Side-chain substitutions in a minibinder against a Cytophagales response regulatory domain

The target is a response regulatory domain-containing protein from Cytophagales.

Target sequence: MSSASLKPILVVEDSTEDFTALGRAFRKHALQNPVLRCTDGDQALEYLQGYGRNIKWPAVLPAIILLDLNMPGTDGRAVLDVVKHDDALNTIPIIIFSTSSNSKDIEECYRLGANSYLTKPIDYAAMEEKVRLIVQYWLSAVELPSN

Starting minibinder sequence: PSENDERAYEQLEAALAEDDPEALITVQDDDGETVRVPADYLRAHLMGYKVEFLYVSGGKVHIITLEPRQ

Backbone model:
């Protein structure tokens, strides 16, 4: 019998070190949601779109998506665009979490429908602070869709 | 190939056959502790993807890694 009414946080991140750091930061800030990792944009889209649409089960839609742009393969901007133009998915908040602070990248992501854009910090203390802000705002302060 | 990976896969196949996405899948976390996870969270394993997952159960945080079936 599942007590897992909480939606997962989907983290799209190709770096195991960065994912591990995020996980530790989430734990430190008492996150209760499951955290699921996808290592590239193609895996993320397959998860969100029901793994080739041959799976009977609807996807467990995440509460939020934390999306890195700098990944091999499918560009994170392409993931953002697909998700925000899919009627079943477009209400999921997408938080960009990228090493890029390029103003063109930031503007393009917001134009494509990103809900926020955070630059990945270099050191762990700054990473913890960014994660604290995500937890407090997106997972505590705001109301999220229930579907 | 890990027995944990294969046992997870077999349970997920059974859950899919019964159309029961909330079926609890018994897996071991990365520390060897047993944890029960709803099948829905582990869908990627059925499709041959590596699963990396942080799951909170019983007041403990479990890090679960399932390698793809070979």
């Amino acid at each position: 019998m599942s007590s897992a009414s909480l939606k997962p946080i989907l983290v799209v991140e190709d770096s195991t070190e960065d994912f591990t750091a995020l996980g530790r930061a989430f734990r430190k800030h008492a996150l209760q949601n499951p955290v699921l990792r996808c290592t590239d944009g193609d895996q993320a889209l397959e998860y969100l779109q029901g793994y080739g649409r041959n799976i009977k089960w609807p996807a467990v839609l995440p509460a939020i998506i934390l999306l890195d742009l700098n990944m091999p393969g499918t560009d994170g901007r392409a993931v953002l665009d697909v998700v925000k133009h899919d009627d079943a998915l477009n209400t999921i908040p997408i938080i960009i979490f990228s090493t890029s602070s390029n103003s063109k990248d930031i503007e393009e992501c917001y134009r494509l429908g990103a809900n926020s854009y955070l630059t990945k910090p270099i050191d762990y203390a700054a990473m913890e602070e960014k994660v604290r802000l995500i937890v407090q705002y997106w997972l505590s302060a705001v109301e999220l869709p229930s579907n | 190939p890990s027995e944990n990976d294969e046992r997870a896969y077999e349970q997920l196949e059974a859950a899919l056959a019964e159309d029961d996405p909330e079926a609890l899948i018994t897996v071991q976390d990365d520390d060897g502790e047993t944890v029960r996870v709803p099948a829905d969270y582990l869908r990627a394993h059925l499709m041959g993807y590596k699963v990396e997952f942080l799951y909170v159960s019983g007041g403990k945080v479990h890090i679960i890694t399932l390698e793809p079936r070979q």

All structures, and all judgements of whether a substitution helps, harms or preserves binding, are computed rather than measured.

The first variant, D19L, replaces a binder loop aspartate that rests against target Lys56. Carrying D19L, the binder is predicted to be greatly impaired in binding relative to the starting design, which remains the parent, the design on which the next variant is built. The variant cannot be placed reliably on the target, so its contacts are unknown, but a carboxylate plausibly suits the neighbourhood of a lysine better than leucine does.

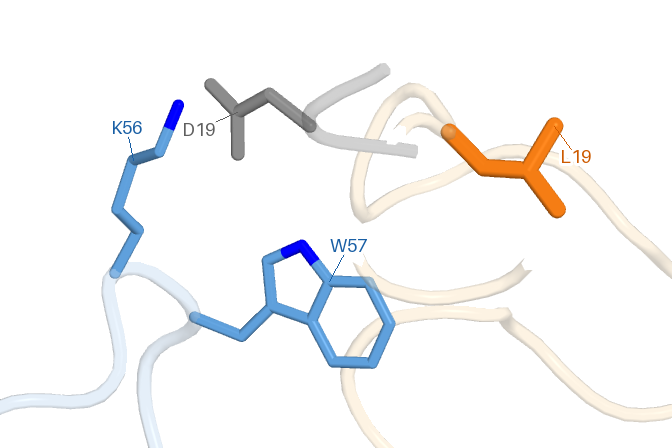
D19L laid onto the parent's pose near target Lys56 and Trp57, with the old side chain gray, the new one orange and target residues blue. Each close-up shows one of several predicted models, with close polar atoms joined by dashes; the discussion ignores those that don't recur across predictions.

K50N alters a binder loop lysine that only grazes target Gln43. In this variant, predicted recognition of the target is poorer than in the parent. No dependable model of the complex emerges, and so faint an original contact does not explain the loss.

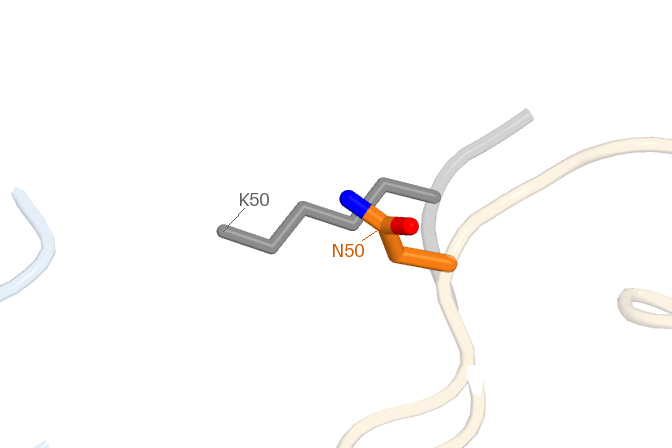
The K50N site, with no target residue near enough to be drawn.

E52P falls in the binder's third strand, where Glu52 meets target Arg37 through backbone hydrogen bonding, packing and a salt bridge. Following E52P, predicted binding is sharply reduced, and the binding mode becomes uncertain. Proline has neither an amide hydrogen nor a charge, so it probably disrupts strand pairing along with the salt bridge.

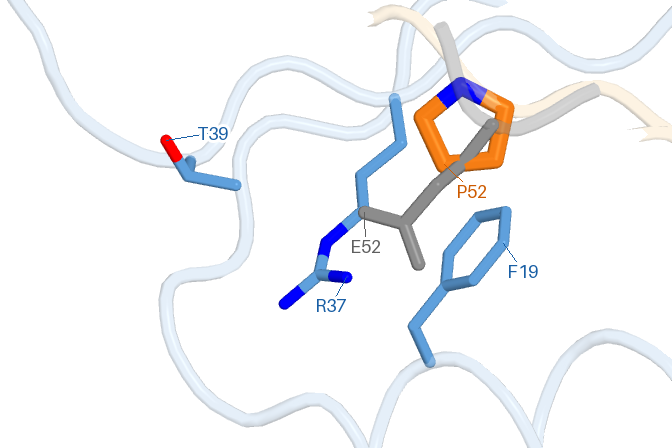
E52P with target Phe19, Arg37 and Thr39.

A44R enlarges a residue in the binder's second helix that lightly touches target Gln43 and Tyr51. Once it is introduced, the design is expected to bind neither more tightly nor more weakly, and the parent is kept. Arg44 hydrogen-bonds to target Gln43 and lies against target Tyr47, but binder Arg43 and Met47 lose their packing on target Tyr51. These and other gains and losses may cancel.

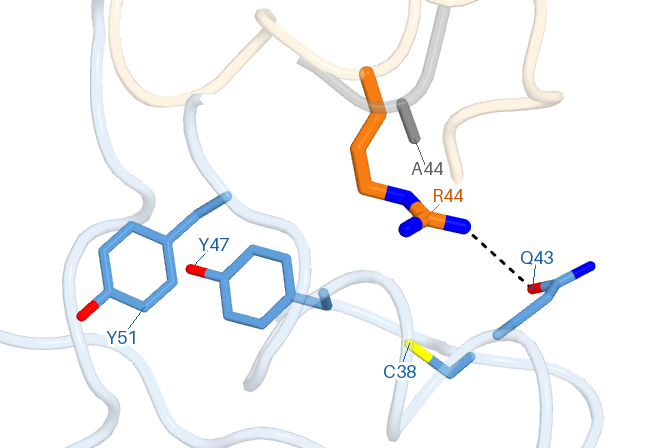
A44R with target Gln43, Tyr47 and Tyr51.

Y41I, in the same helix, removes a tyrosine that hydrogen-bonds to the target's Leu6 backbone and lies against its Pro8 and Pro34. Carrying Y41I, the binder is essentially unchanged in computed binding, and the substitution is not retained. Ile41 only brushes target Pro34 and Leu36, while binder Phe53 loses contact with target Pro34 and Val35. The tyrosine's interactions therefore appear dispensable.

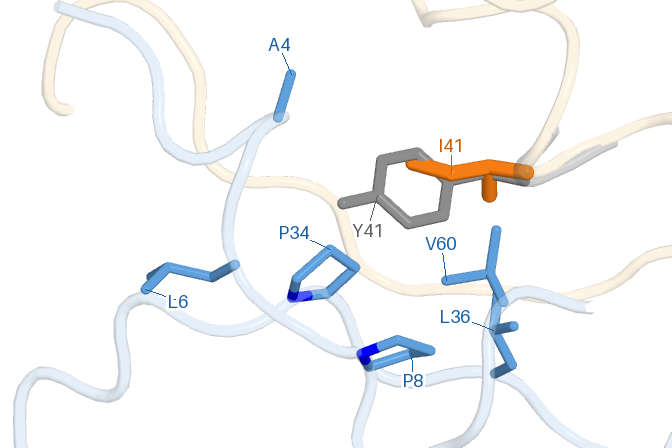
Y41I with target Leu6, Pro8, Pro34 and Leu36.

I63R changes a residue in the binder's fourth strand that scarcely reaches target Arg27. In the I63R variant, predicted recognition is greatly improved, and this design becomes the parent. Arg63 lies against target Phe19 and hydrogen-bonds to target Thr20, while binder Leu46 and Met47 gain contacts with target Trp57 and Asn54, respectively. Arginine's length and polar tip probably engage a target helix that isoleucine leaves largely untouched.

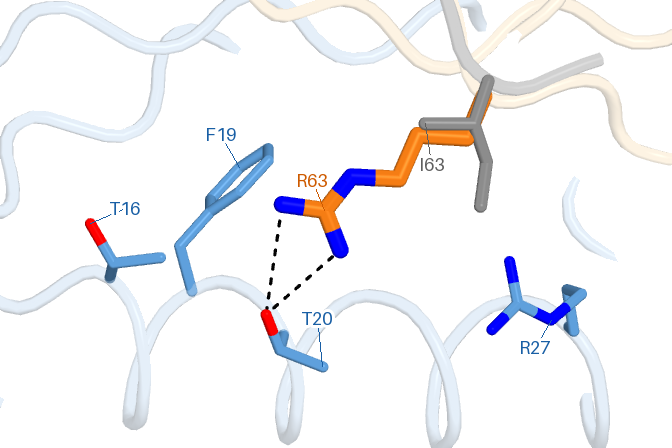
I63R with target Thr16, Phe19, Thr20 and Arg27.

F53L shrinks a third-strand binder residue that covers target Pro34, Val35 and Leu36. Following F53L, modelled binding is enhanced, and the substitution is carried forward. Leu53 keeps only the contact with target Leu36. A smaller aliphatic side chain may fit more easily between the paired strands, although the contacts alone do not account for the gain.

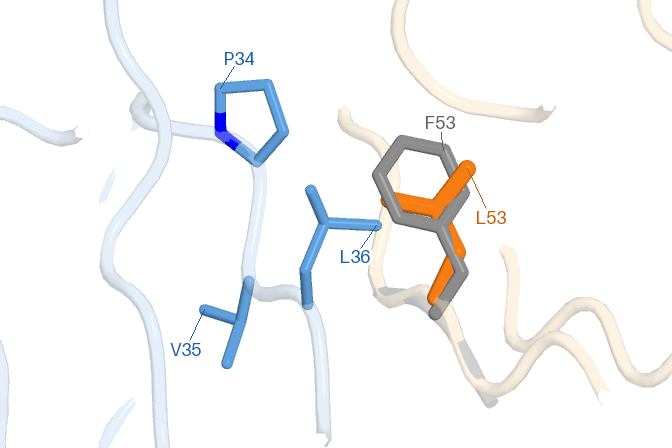
F53L with target Pro34, Val35 and Leu36.

P21M replaces a binder loop proline that sits against target Trp57. With methionine introduced, predicted affinity stays about the same, and the parent stands. Met21 still meets that tryptophan, although binder Leu54 loses contact with target Gly23. Either nonpolar side chain seems adequate beside the indole ring.

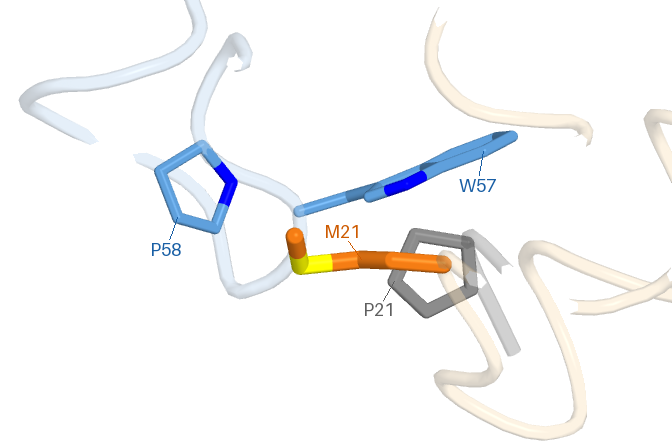
P21M with target Trp57 and Pro58.

Y41W returns to binder Tyr41, which in this parent touches target Ser5 and Pro34 and hydrogen-bonds to the target's Leu6 backbone. Carrying Y41W, the binder is predicted to bind less well than the parent. Trp41 contacts target Ala4 and Pro34 without that hydrogen bond. Among other shifts, binder Arg43 exchanges its bond to the backbone of target Pro58 for one to that of Tyr47, and binder Tyr49 leaves target Tyr51. The larger ring may unsettle the seating of the helix.

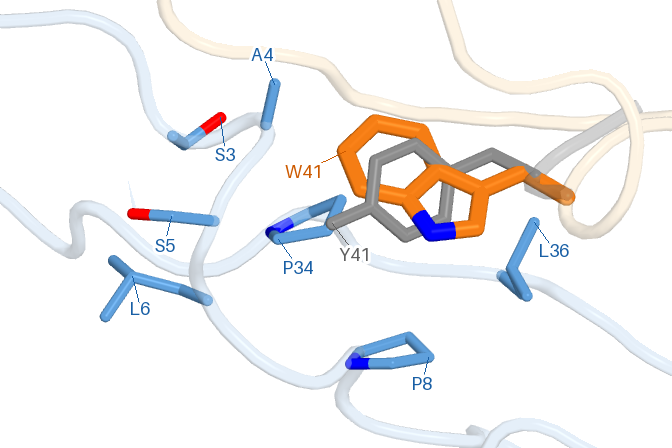
Y41W with target Ala4, Ser5, Leu6 and Pro34.

Y41R and R43A together replace the same tyrosine and binder Arg43, which lies against target Tyr51 and Trp57 and hydrogen-bonds to the target's Pro58 backbone. In this double variant, computed recognition is far poorer than in the parent. Arg41 bonds to the backbone of target Ala4 and touches target Val60, while Ala43 keeps both aromatic neighbours but loses the hydrogen bond. Removing the arginine's anchorage is a plausible cause, but the two effects cannot be separated.

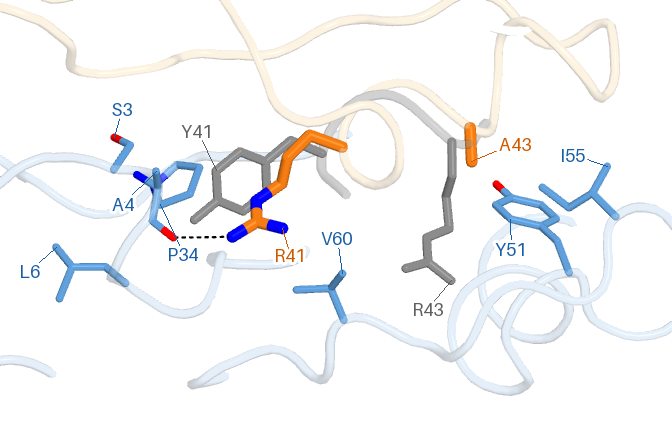
Y41R and R43A with target Ala4, Pro34, Tyr51 and Val60.

L54D affects a third-strand binder leucine that contacts target Gly23 and Val35 and pairs with the latter's backbone. Following L54D, predicted binding is reduced. Asp54 preserves both interactions with target Val35 but no longer reaches Gly23. A short, charged side chain is probably ill suited to this nonpolar patch.

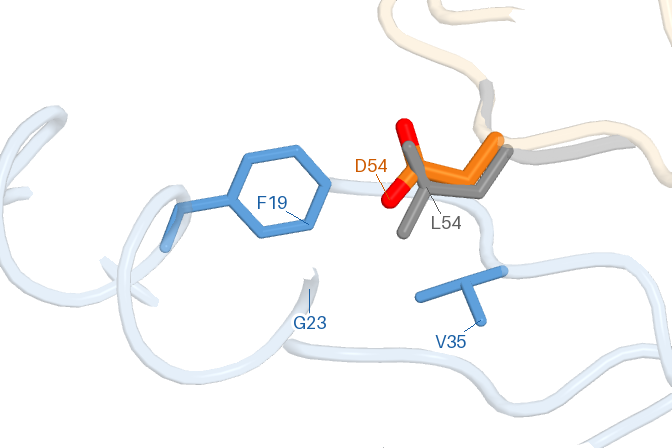
L54D with target Phe19, Gly23 and Val35.

L16W and V61M change separate parts of the binder: Leu16 in the first helix touches target Trp57, and Val61 in the fourth strand touches target Arg27. Once both are introduced, the design is expected to bind more tightly, and it becomes the parent. Trp16 lies against target Lys56 and Trp57 and makes a backbone hydrogen bond with that lysine, while Met61 spans target Phe26 and Arg27. Broader coverage apparently outweighs contacts lost by binder Leu46 and Leu54, though neither substitution can be credited alone.

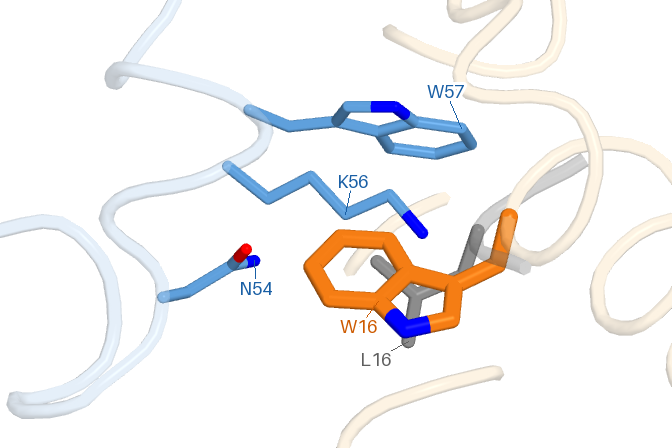
L16W with target Asn54, Lys56 and Trp57.

V56T puts a hydroxyl on a third-strand binder residue that rests on target Gln32. Carrying V56T, the binder roughly matches the parent in modelled binding, and valine is kept. Thr56 trades that packing for a hydrogen bond to the backbone of target Leu31, seemingly an even exchange.

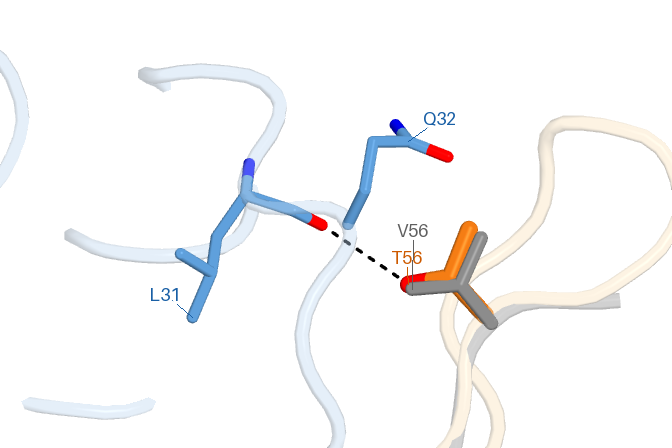
V56T with target Leu31 and Gln32.

D20M and E22P alter a binder loop in which Asp20 grazes target Trp57 and Glu22 has no persistent partner on the target. In this variant, predicted recognition is poorer than in the parent. Met20 and Pro22 make no new contacts, so the interface offers no explanation. Altered loop shape or lost negative charge may be responsible.

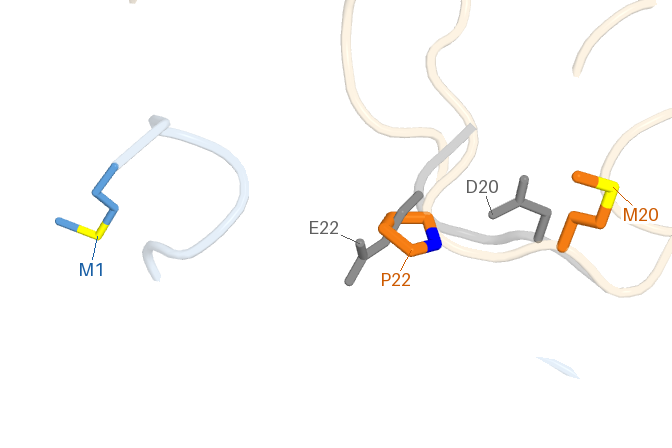
D20M and E22P with target Met1.

K60R exchanges a fourth-strand binder lysine that makes no lasting contact with the target. Following K60R, computed binding is essentially unaltered, and the parent is retained. Arg60 likewise finds no steady partner, and its conserved charge presumably leaves little to change.

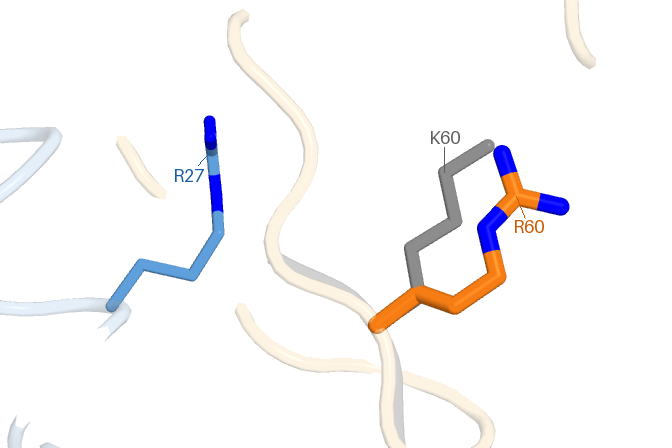
K60R with target Arg27.

Y41W and M61W replace binder Tyr41, which engages target Leu6 and Pro34, and binder Met61, which covers target Phe26 and Arg27. Once both tryptophans are present, the design becomes a weaker predicted binder. Trp61 keeps the methionine's partners, and Trp41 touches target Pro8, Pro34, Leu36 and Val60. Binder Tyr55 and Val56 gain contacts near the target's N-terminus, while binder Asp40 and Tyr55 lose target Val60 and Pro34, respectively. The result agrees with Y41W alone, leaving the effect of M61W unresolved.

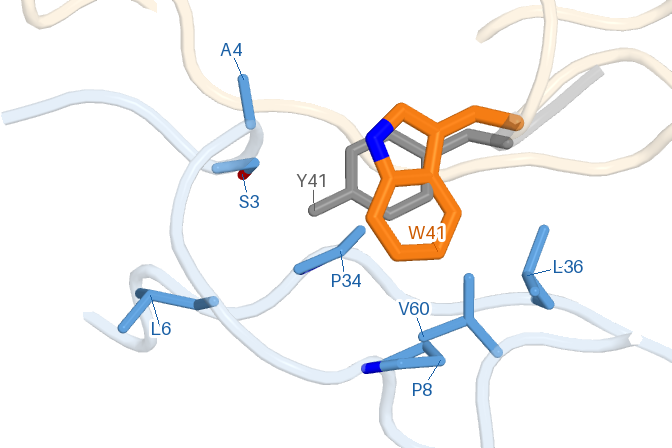
Y41W with target Pro8, Pro34, Leu36 and Val60.

Y49R replaces a binder loop tyrosine lying against target Glu46 and Tyr51. Carrying Y49R, the binder is about unchanged in predicted binding, so tyrosine stays. Arg49 forms a salt bridge with target Glu46, which may compensate for the lost aromatic packing.

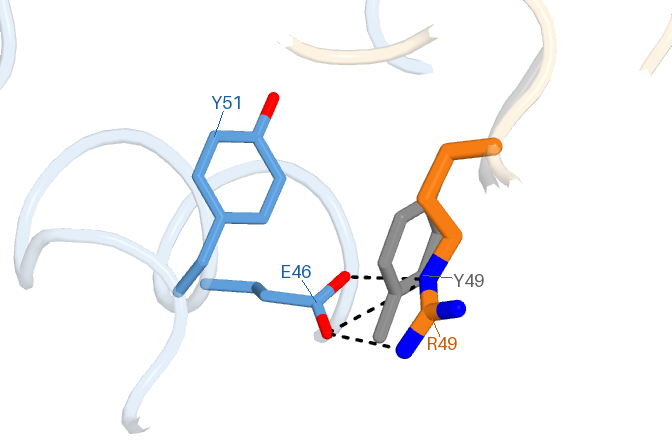
Y49R with target Glu46 and Tyr51.

L54V shortens binder Leu54, which now contacts target Phe19 and Val35 and still pairs with the latter's backbone. In the L54V variant, modelled recognition is poorer than in the parent. Val54 keeps all these partners, so the contacts do not explain the decline. Taken with L54D, it suggests that leucine's reach matters as well as its nonpolar character.

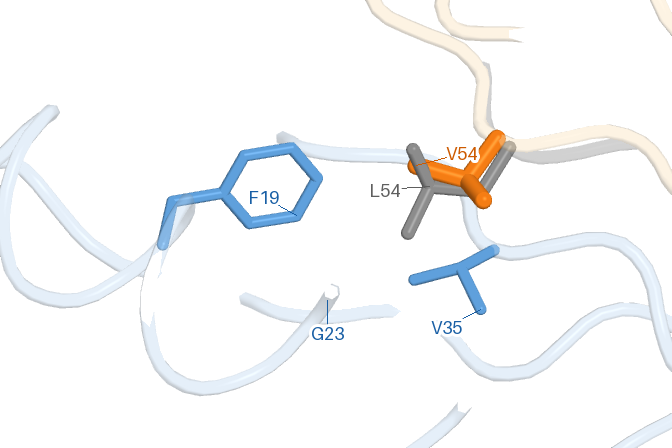
L54V with target Phe19, Gly23 and Val35.

The best design of the series carries L16W, F53L, V61M and I63R. Its interface is confidently modelled, and it ranks far above the starting design in predicted binding.

Final sequence: PSENDERAYEQLEAAWAEDDPEALITVQDDDGETVRVPADYLRAHLMGYKVELLYVSGGKMHRITLEPRQ

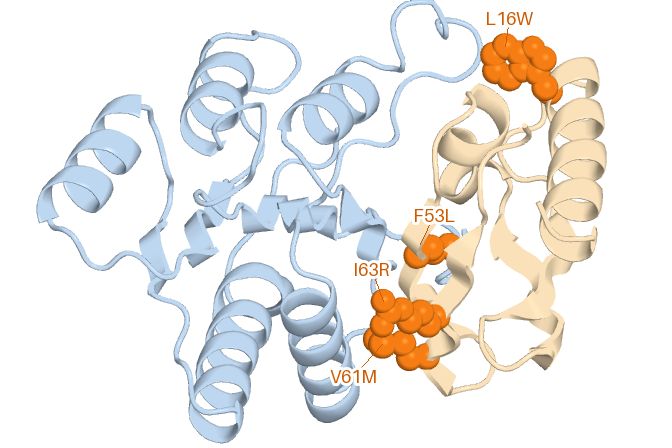
The final complex, with the target pale blue, the binder pale orange and the side chains that differ from the start as orange spheres.

The predictions favor a binder that pairs its third strand with target Val35 and Arg37. Along that strand they prefer glutamate to proline at position 52, leucine to phenylalanine at 53, and leucine to aspartate or valine at 54. They also favor long side chains reaching from the fourth strand to the target helix. The clearest case is binder Arg63, which hydrogen-bonds to target Thr20 despite ending up near the like charge of target Arg37. Binder Met61, against target Phe26 and Arg27, is supported only jointly with Trp16.

Around target Lys56 and Trp57, the favored binder supplies Trp16, an acidic Asp19, a nonpolar residue at 21, and Arg43 bonded to the backbone of the target loop. Binder positions 44, 49, 56 and 60 tolerate the substitutions tried without predicted gain, and position 41 accepts tyrosine or isoleucine. The predictions disfavor tryptophan at 41, leucine at 19, asparagine at 50, and the pairs Y41R with R43A and D20M with E22P.